Binder design against UPF0235 protein MHK_001473

The target is UPF0235 protein MHK_001473 from Desulfobacterales.

Target sequence: MSFLKHHADSVDIQLAIQPRSSENKIVGLMDNRLKVKLKAPPVDGAANKMCIQFLSKTLGIPKSNIEIVSGQSSRKKKIRIKGDPKEILPFFKRFLKNDN

Starting minibinder, the first reference: SSLEEDLIEIYEAIRRAFGINEDQAAFLEEARRKGQLETMFRFMRRLLRQREGQGSAEERREKRALLRRLRRLFERRARRRRRRR

This is the structural model for those sequences.
Amino acid sequence: MSFLKHHADSVDIQLAIQPRSSENKIVGLMDNRLKVKLKAPPVDGAANKMCIQFLSKTLGIPKSNIEIVSGQSSRKKKIRIKGDPKEILPFFKRFLKNDN
Amino acid sequence: SSLEEDLIEIYEAIRRAFGINEDQAAFLEEARRKGQLETMFRFMRRLLRQREGQGSAEERREKRALLRRLRRLFERRARRRRRRR
């Protein structure tokens, strides 16, 4: 299954986090996970907080609509973004065509 | 041409006034290349709405002006879709 799954009012995304980076950036699709570089140190909840903040700013979606549903202590995380899939999916679908 | 040109002008205004990160730029440039004007409109509106209350009074006025321009474009598109029979 794709790194990207949607429901009636949300989208789930499989991420792979690379902490201690010089920038916050989406790298691309790797091993069926969207690889995301974050400046945060690899400890505590710093990476989780920065992940939510980065996605919120990048997509223009409130932080309260973004949650980590699994992998809180892992670099491999499942993120849920609440909202209309028609508003959310286009941003992420652009990564699928290069790895098909 | 006028809707696409107006939308591109608003996009450039957002880039210059407030900046956008590499992921936002990549998305908008791809949507532009594919002629996905509705996708660009919704995304830019969402970005502006998130920032609406931030910055100086002048910056907030500029964001509101850009939101008004986007709204007018959407209304013009809606009118064109309601063609006479």

All structures and binding effects here are computed, not measured.

What does Glu22Ser/Asp23Gly/Phe27Tyr do? Binder Glu22 forms a salt bridge with target Lys25, Asp23 hydrogen-bonds to target Ile26 and Arg94, and Phe27 rests against target Pro90, Phe91 and Arg94.

Prediction: Predicted affinity decreases sharply, and no reliable complex emerges. Glycine may loosen the binder's second helix, and tyrosine may bury an unpaired hydroxyl.

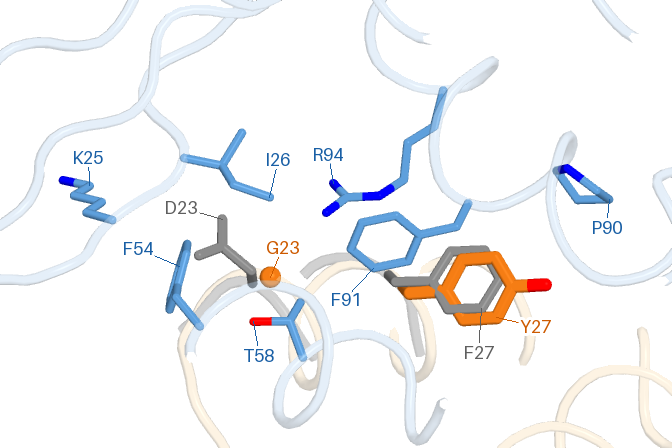
Phe27Tyr and Asp23Gly near target Ile26, Phe91 and Arg94, with old side chains gray, new ones orange and target residues blue. Only one of the repeated predictions is pictured each time, with dashes for its possible hydrogen bonds; the description keeps to bonds found in a majority of the models.

How does Asp23Leu/Gln24Lys/Phe27Ser fare? Between Asp23 and Phe27, binder Gln24 hydrogen-bonds to the backbone of target Lys57 and Thr58.

Prediction: Predicted binding is greatly reduced, with placement uncertain. Removing two polar anchors and an aromatic ring probably leaves little to hold this helix.

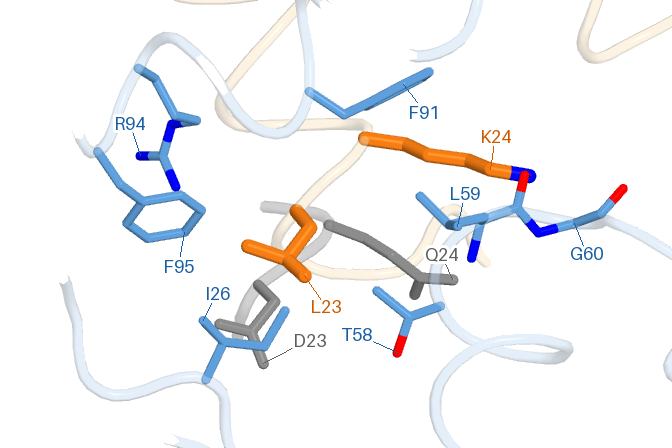
Asp23Leu and Gln24Lys near target Ile26, Thr58 and Arg94.

What about Asn21Tyr/Phe27Tyr/Phe43Tyr? Binder Asn21 hydrogen-bonds to target Thr58, while Phe27 and Phe43 both touch target Phe91, the latter also reaching Leu59.

Prediction: A large decrease in predicted affinity leaves no dependable binding mode. The hydrophobic patch around target Phe91 may tolerate hydroxyls poorly.

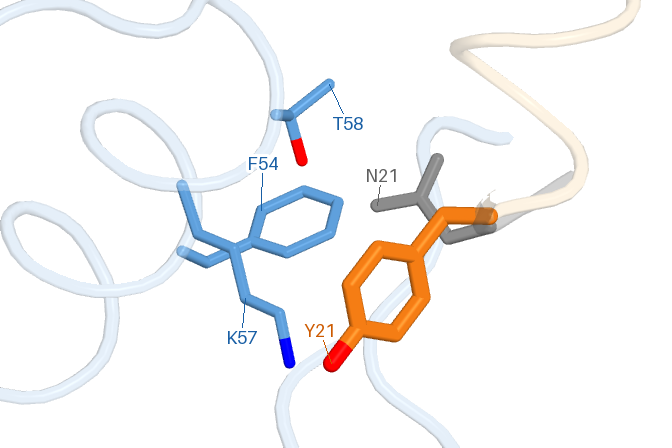
Asn21Tyr, overlaid on the reference pose, near target Phe54, Lys57 and Thr58.

What follows from Glu30Asp/Arg46Lys/Gln50Tyr? Binder Glu30 grazes target Arg94, and Gln50 hydrogen-bonds to target Ser56. Binder Arg46 forms a salt bridge with target Glu87 and hydrogen-bonds to the backbone of target Leu59 and Glu87.

Prediction: Predicted binding is strongly reduced, and the arrangement is unresolved. Lysine keeps the charge but probably cannot reproduce arginine's spread of hydrogen bonds.

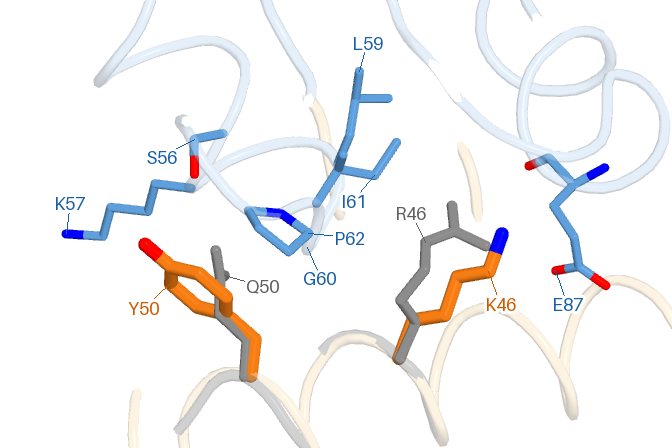
Gln50Tyr and Arg46Lys, overlaid on the reference pose, near target Ser56, Leu59 and Glu87.

And Glu22Ser/Arg42Asn/Gln50Tyr? Binder Glu22 and Arg42 form salt bridges with target Lys25 and Glu87 respectively, and Gln50 touches target Ser56 and Gly60.

Prediction: Predicted affinity increases, making this the reference. Tyr50 hydrogen-bonds to target Ser56 and lies across target Lys57, Gly60 and Ile61. Both salt bridges disappear, as does binder Phe43's contact with target Leu59. The ring's broader coverage may outweigh these losses, though no replacement is tested alone.

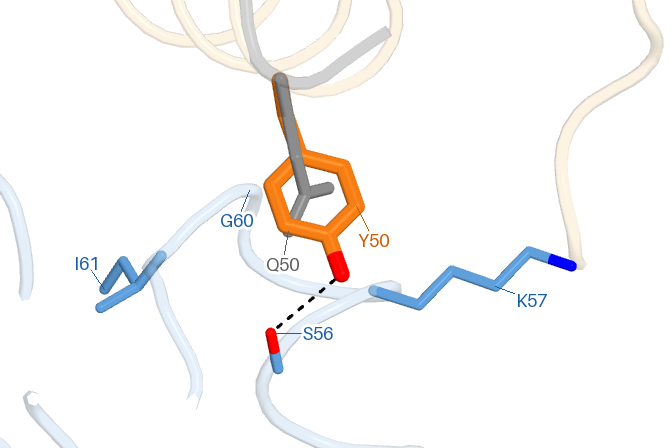
Gln50Tyr beside target Ser56, Lys57, Gly60 and Ile61.

What comes of Glu29Gln/Glu59Gln/Arg84Ala? None of these binder residues steadily contacts the target.

Prediction: Predicted binding is essentially unchanged, and the reference stays. The new residues also remain clear of the interface, which likely explains the indifference.

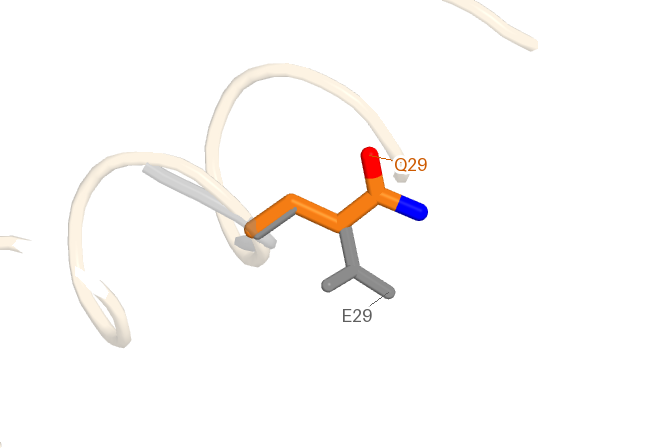
Glu29Gln, with no target residue close enough to draw.

How about Asn21Phe/Ala26Ile/Tyr50Phe? Binder Asn21 and Tyr50 hydrogen-bond to target Thr58 and Ser56 respectively, and Ala26 brushes target Arg94.

Prediction: Predicted affinity decreases. Phe21 lies against target Lys57 and Thr58, Ile26 makes only glancing contact, and Phe50 keeps most ring contacts but loses target Ser56. Nonpolar contact apparently fails to repay two lost hydrogen bonds.

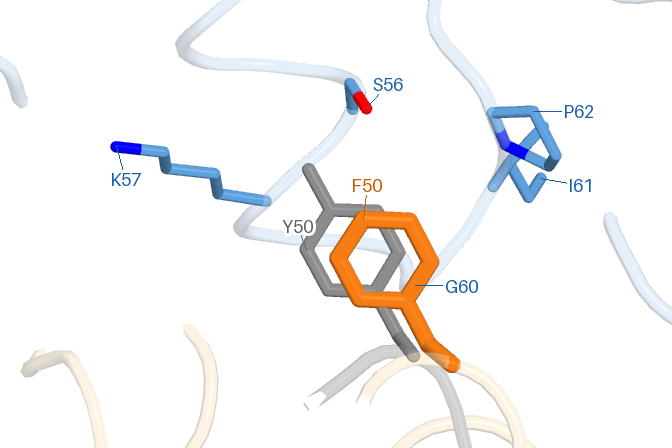
Tyr50Phe beside target Ser56, Lys57, Gly60 and Ile61.

What happens with Phe27His/Asn42Ala/Phe43Leu? Both binder phenylalanines press against target Phe91, while binder Asn42 only skims target Glu87.

Prediction: Predicted binding is heavily reduced, with no trustworthy docking. Polar histidine and smaller leucine probably cover the hydrophobic patch less well.

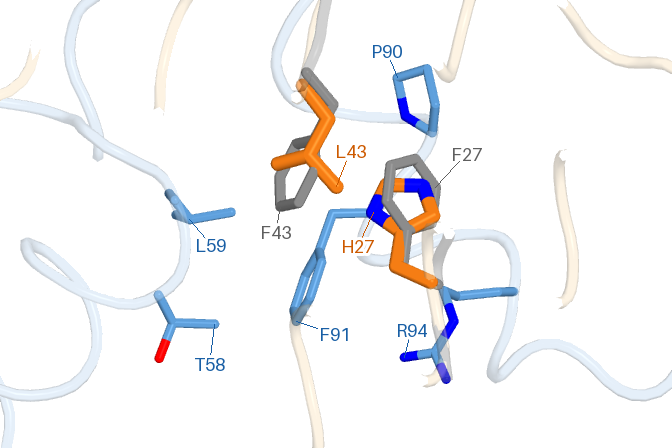
Phe27His and Phe43Leu near target Leu59, Pro90, Phe91 and Arg94.

Where does Ala26Ser/Phe27Ile/Leu47Phe lead? Binder Ala26 brushes target Arg94, Phe27 covers target Pro90, Phe91 and Arg94, and Leu47 lightly touches target Lys57 through Gly60.

Prediction: Predicted affinity decreases steeply. Ser26 gains a hydrogen bond to target Arg94, but Ile27 misses target Pro90 and Phe47 makes no lasting contact. A branched side chain may fit here less well than a flat ring.

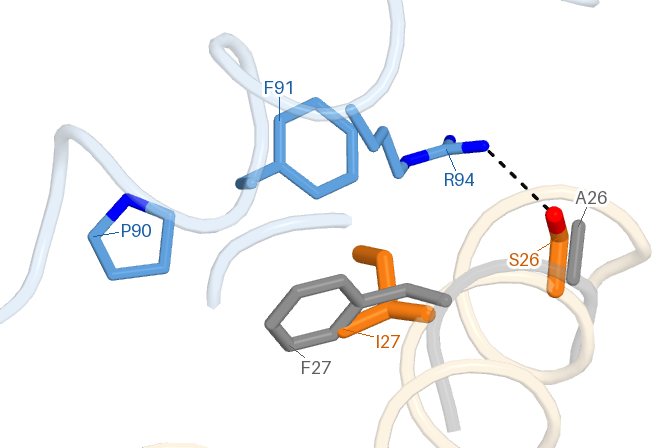
Phe27Ile and Ala26Ser beside target Pro90, Phe91 and Arg94.

What does Asp23Ala/Arg46Gly/Tyr50Phe do? These binder residues hydrogen-bond to target Ile26 and Arg94, to target Leu59 and Glu87, and to target Ser56, respectively.

Prediction: Predicted binding is greatly reduced. The binder shifts, bringing Phe50 against target Ile61, Pro62, Gly83 and Ile88, while Ala23 and Gly46 make little contact. A new salt bridge from binder Glu30 to target Arg94 seems unable to replace the bonds that set the original position.

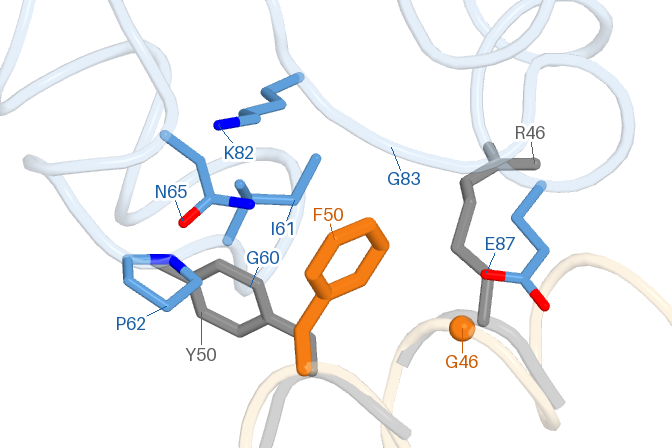
Tyr50Phe and Arg46Gly near target Ile61, Pro62, Gly83 and Glu87, with the earlier binder overlaid on the variant's pose.

How does Asp23Glu/Arg46Gln/Tyr50Glu fare? Binder Asp23 bonds to the backbone of target Ile26, Arg46 pairs with target Glu87, and Tyr50 lies over target Gly60 and Ile61.

Prediction: Predicted affinity decreases greatly, and the pose is indeterminate. All remain polar, but altered reach, a lost positive charge and a missing ring could each spoil the fit.

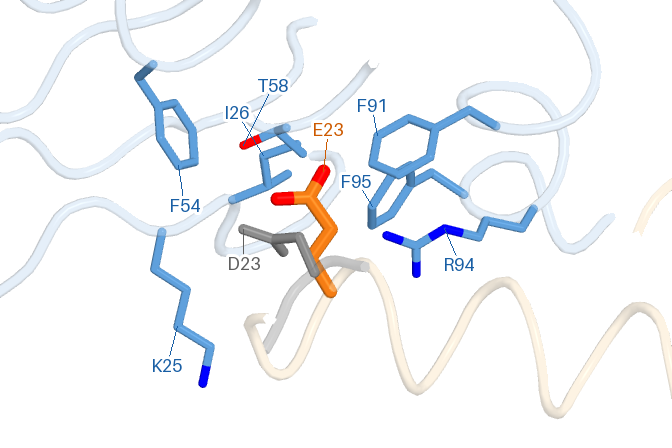
Asp23Glu, overlaid on the reference pose, near target Lys25, Ile26 and Arg94.

And Asn21Leu/Glu30Gln/Tyr50Phe? Binder Asn21 bonds to target Thr58, Tyr50 bonds to target Ser56, and Glu30 grazes target Arg94.

Prediction: Predicted binding is sharply reduced, without a credible complex. Neither Leu21 nor Phe50 has a side chain that can hydrogen-bond, and Gln30 may give up some attraction to target Arg94.

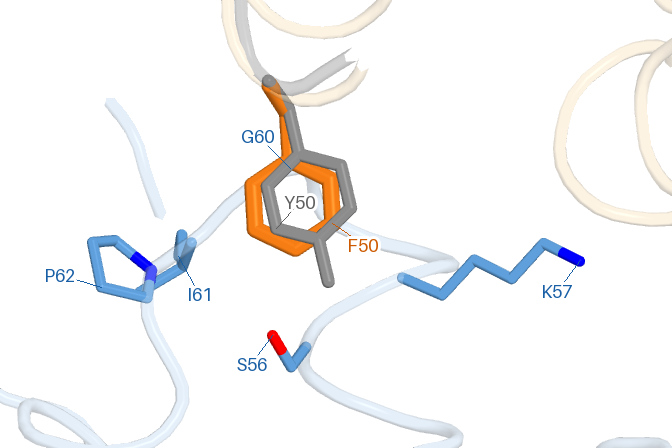
Tyr50Phe, overlaid on the reference pose, near target Ser56, Gly60 and Ile61.

What about Glu30Pro/Arg46Ala/Leu47Ala? Binder Glu30 and Leu47 touch the target lightly, while Arg46 grips target Leu59 and Glu87.

Prediction: Predicted affinity decreases by a wide margin, leaving placement unsettled. Alanine cannot make arginine's bonds, and proline may distort the second helix.

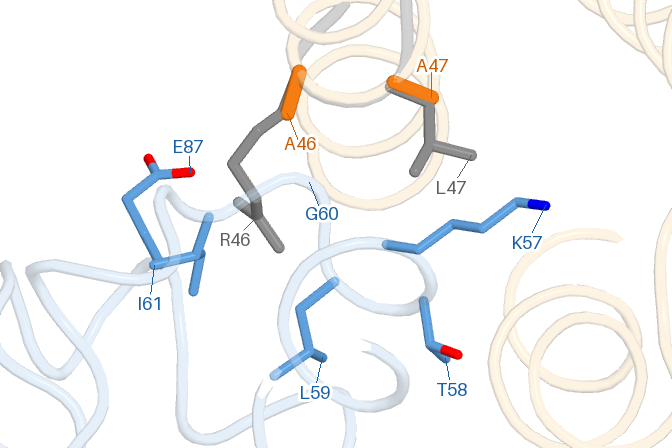
Arg46Ala and Leu47Ala, overlaid on the reference pose, near target Leu59, Gly60 and Glu87.

What follows from Glu59Gln/Lys63Leu/Arg84Ala? All three sit in the binder's fourth helix, without steady target contact.

Prediction: Predicted binding is improved, and this becomes the reference. The new residues also stay off the target, so their contacts do not explain the gain. Lys63Leu may help the fold, since the other two appeared in an earlier neutral trial, although that one also included Glu29Gln.

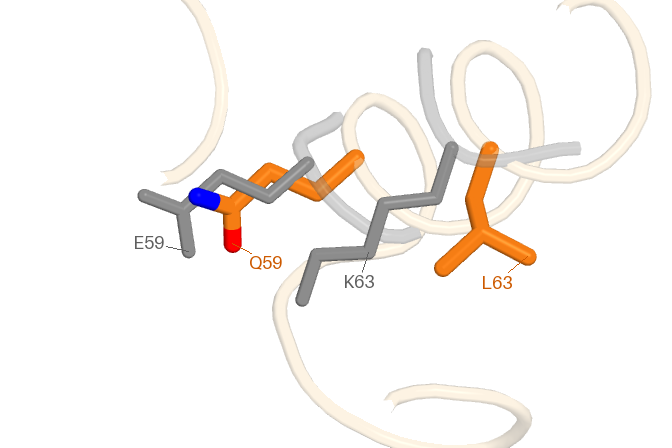
Glu59Gln and Lys63Leu, with no target residue close enough to draw.

What happens with Tyr11Phe/Ala26Glu/Arg85Gln? Of these binder residues, only Ala26 reaches the target, just brushing its Arg94.

Prediction: Predicted affinity decreases. Yet Glu26 forms salt bridges with target Lys25 and Arg94, and binder Ser22 and Asp23 gain bonds to that lysine. The contacts leave the loss unexplained, and the two remote replacements may contribute.

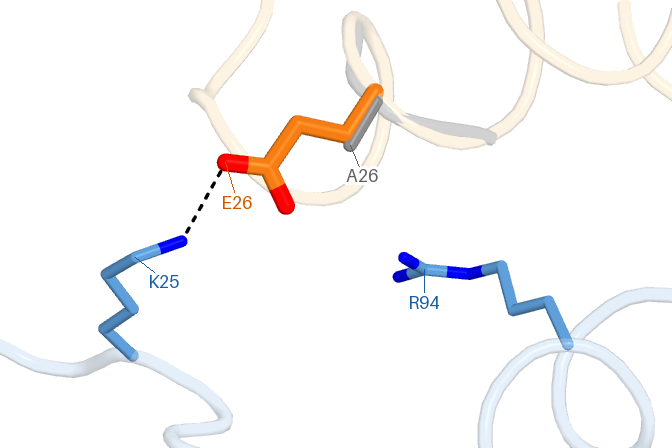
Ala26Glu beside target Lys25 and Arg94.

How about Asp23Lys/Phe43Tyr/Leu47Ile? In the current reference, binder Asp23 forms a salt bridge with target Arg94, Phe43 touches target Leu59 and Phe91, and Leu47 skims target Lys57 through Gly60.

Prediction: Predicted binding is greatly reduced, with no convincing arrangement. Lys23 would bring positive charge near target Lys25 and Arg94, and Tyr43 would add polarity to a hydrophobic contact.

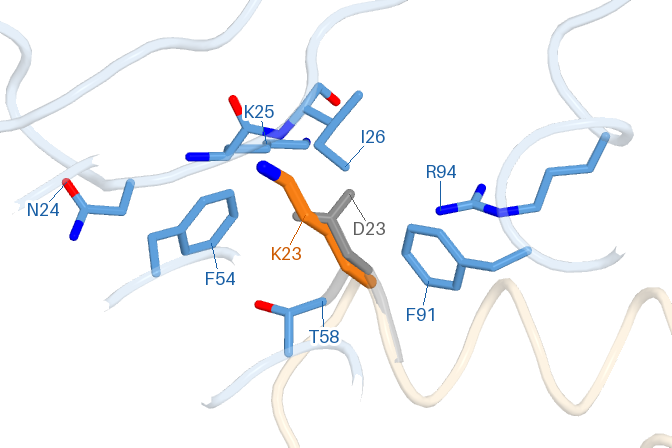
Asp23Lys, overlaid on the reference pose, near target Lys25, Ile26 and Arg94.

What comes of Asp6Glu/Ser22Asp/Tyr50Gln? Binder Asp6 is off the interface, Ser22 grazes target Lys25, and Tyr50 spans target Ser56, Lys57, Gly60 and Ile61.

Prediction: A large decrease in predicted affinity follows. Asp22 gains a salt bridge with target Lys25, while Gln50 bonds to the backbone of target Ser56 and touches Gly60 but misses Lys57 and Ile61. The ring's coverage probably matters more than that charge pair.

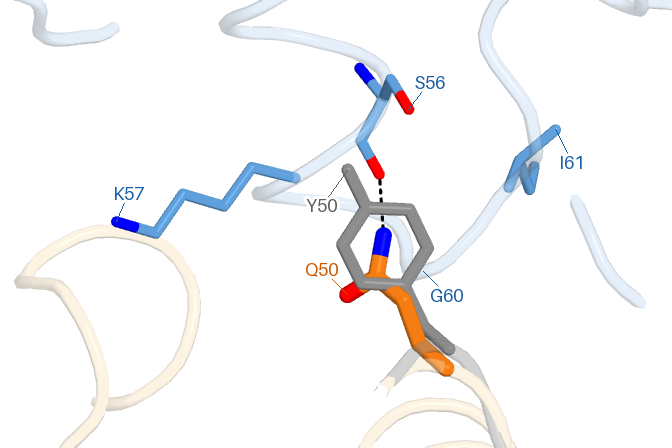
Tyr50Gln beside target Ser56, Lys57, Gly60 and Ile61.

Where does Lys34His/Tyr50Val/Arg51Trp lead? Binder Lys34 and Arg51 lack steady target contacts, whereas Tyr50 both covers the target surface and bonds to its Ser56.

Prediction: Predicted binding is reduced. Val50 retains only target Gly60 and Ile61, Trp51 just reaches target Lys57, and His34 stays clear. Valine likely supplies only part of tyrosine's coverage, and it has no hydroxyl.

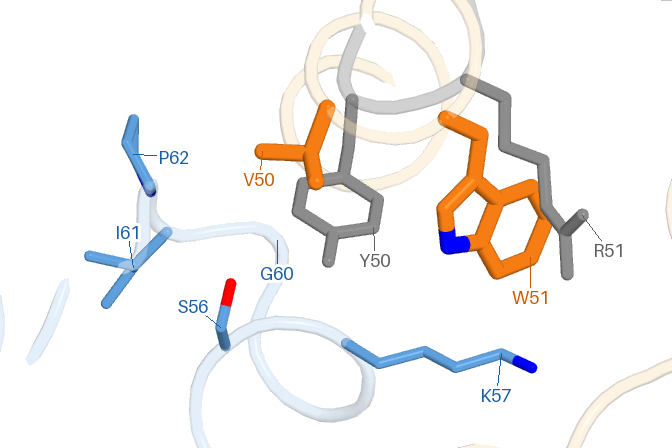
Tyr50Val and Arg51Trp near target Ser56, Lys57, Gly60 and Ile61.

What does Asp23Thr/Phe43Met/Leu47Glu do? Binder Asp23 engages target Ile26 and Arg94, Phe43 rests on target Leu59 and Phe91, and Leu47 lies lightly against target Lys57 through Gly60.

Prediction: Predicted affinity decreases strongly, and no reliable pose is found. Threonine cannot form the salt bridge, methionine lacks the ring, and glutamate may bury a charge.

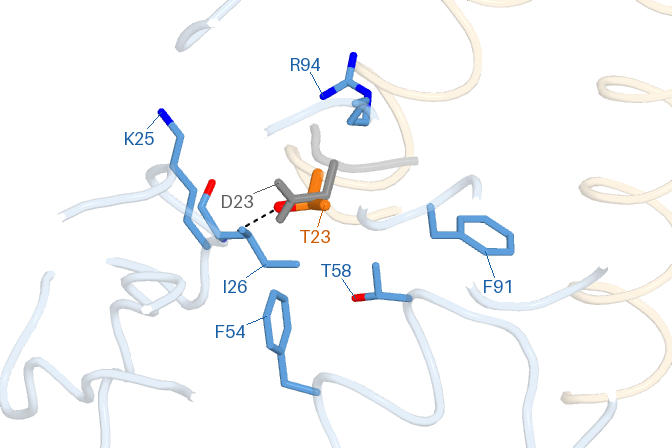
Asp23Thr near target Lys25, Ile26 and Arg94.

The best design carries Glu22Ser/Arg42Asn/Gln50Tyr and Glu59Gln/Lys63Leu/Arg84Ala. Its predicted binding is greatly improved over the start, with a confidently modelled interface.

Final sequence: SSLEEDLIEIYEAIRRAFGINSDQAAFLEEARRKGQLETMFNFMRRLLRYREGQGSAEQRRELRALLRRLRRLFERRARRRRRAR

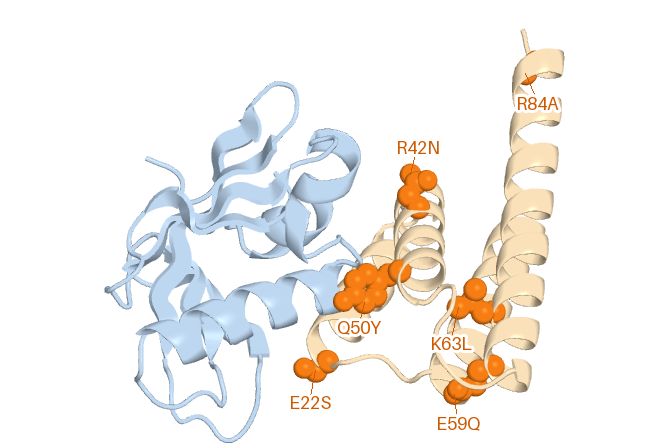
The final complex, with the target pale blue, the binder pale orange and side chains differing from the start as orange spheres.

What does this target want from a binder? Every trial combines replacements, so single-position preferences are inferences. The predictions favor phenylalanines at binder positions 27 and 43, covering the patch around target Phe91. Polar anchors surround them: Asp23 for target Ile26 and Arg94, Asn21 and Gln24 for target Thr58 and the nearby backbone, and Arg46 for target Leu59 and Glu87. At binder position 50 they favor tyrosine, whose ring covers target Lys57, Gly60 and Ile61 while it hydrogen-bonds to target Ser56.

The predictions argue against shrinking either phenylalanine or making it more polar, trading hydrogen bonds for hydrophobic bulk, and replacing Asp23 or Arg46 even with residues of the same charge. Salt bridges from binder positions 22 and 42 appear dispensable, and variants adding bridges to target Lys25 show no gain in predicted affinity.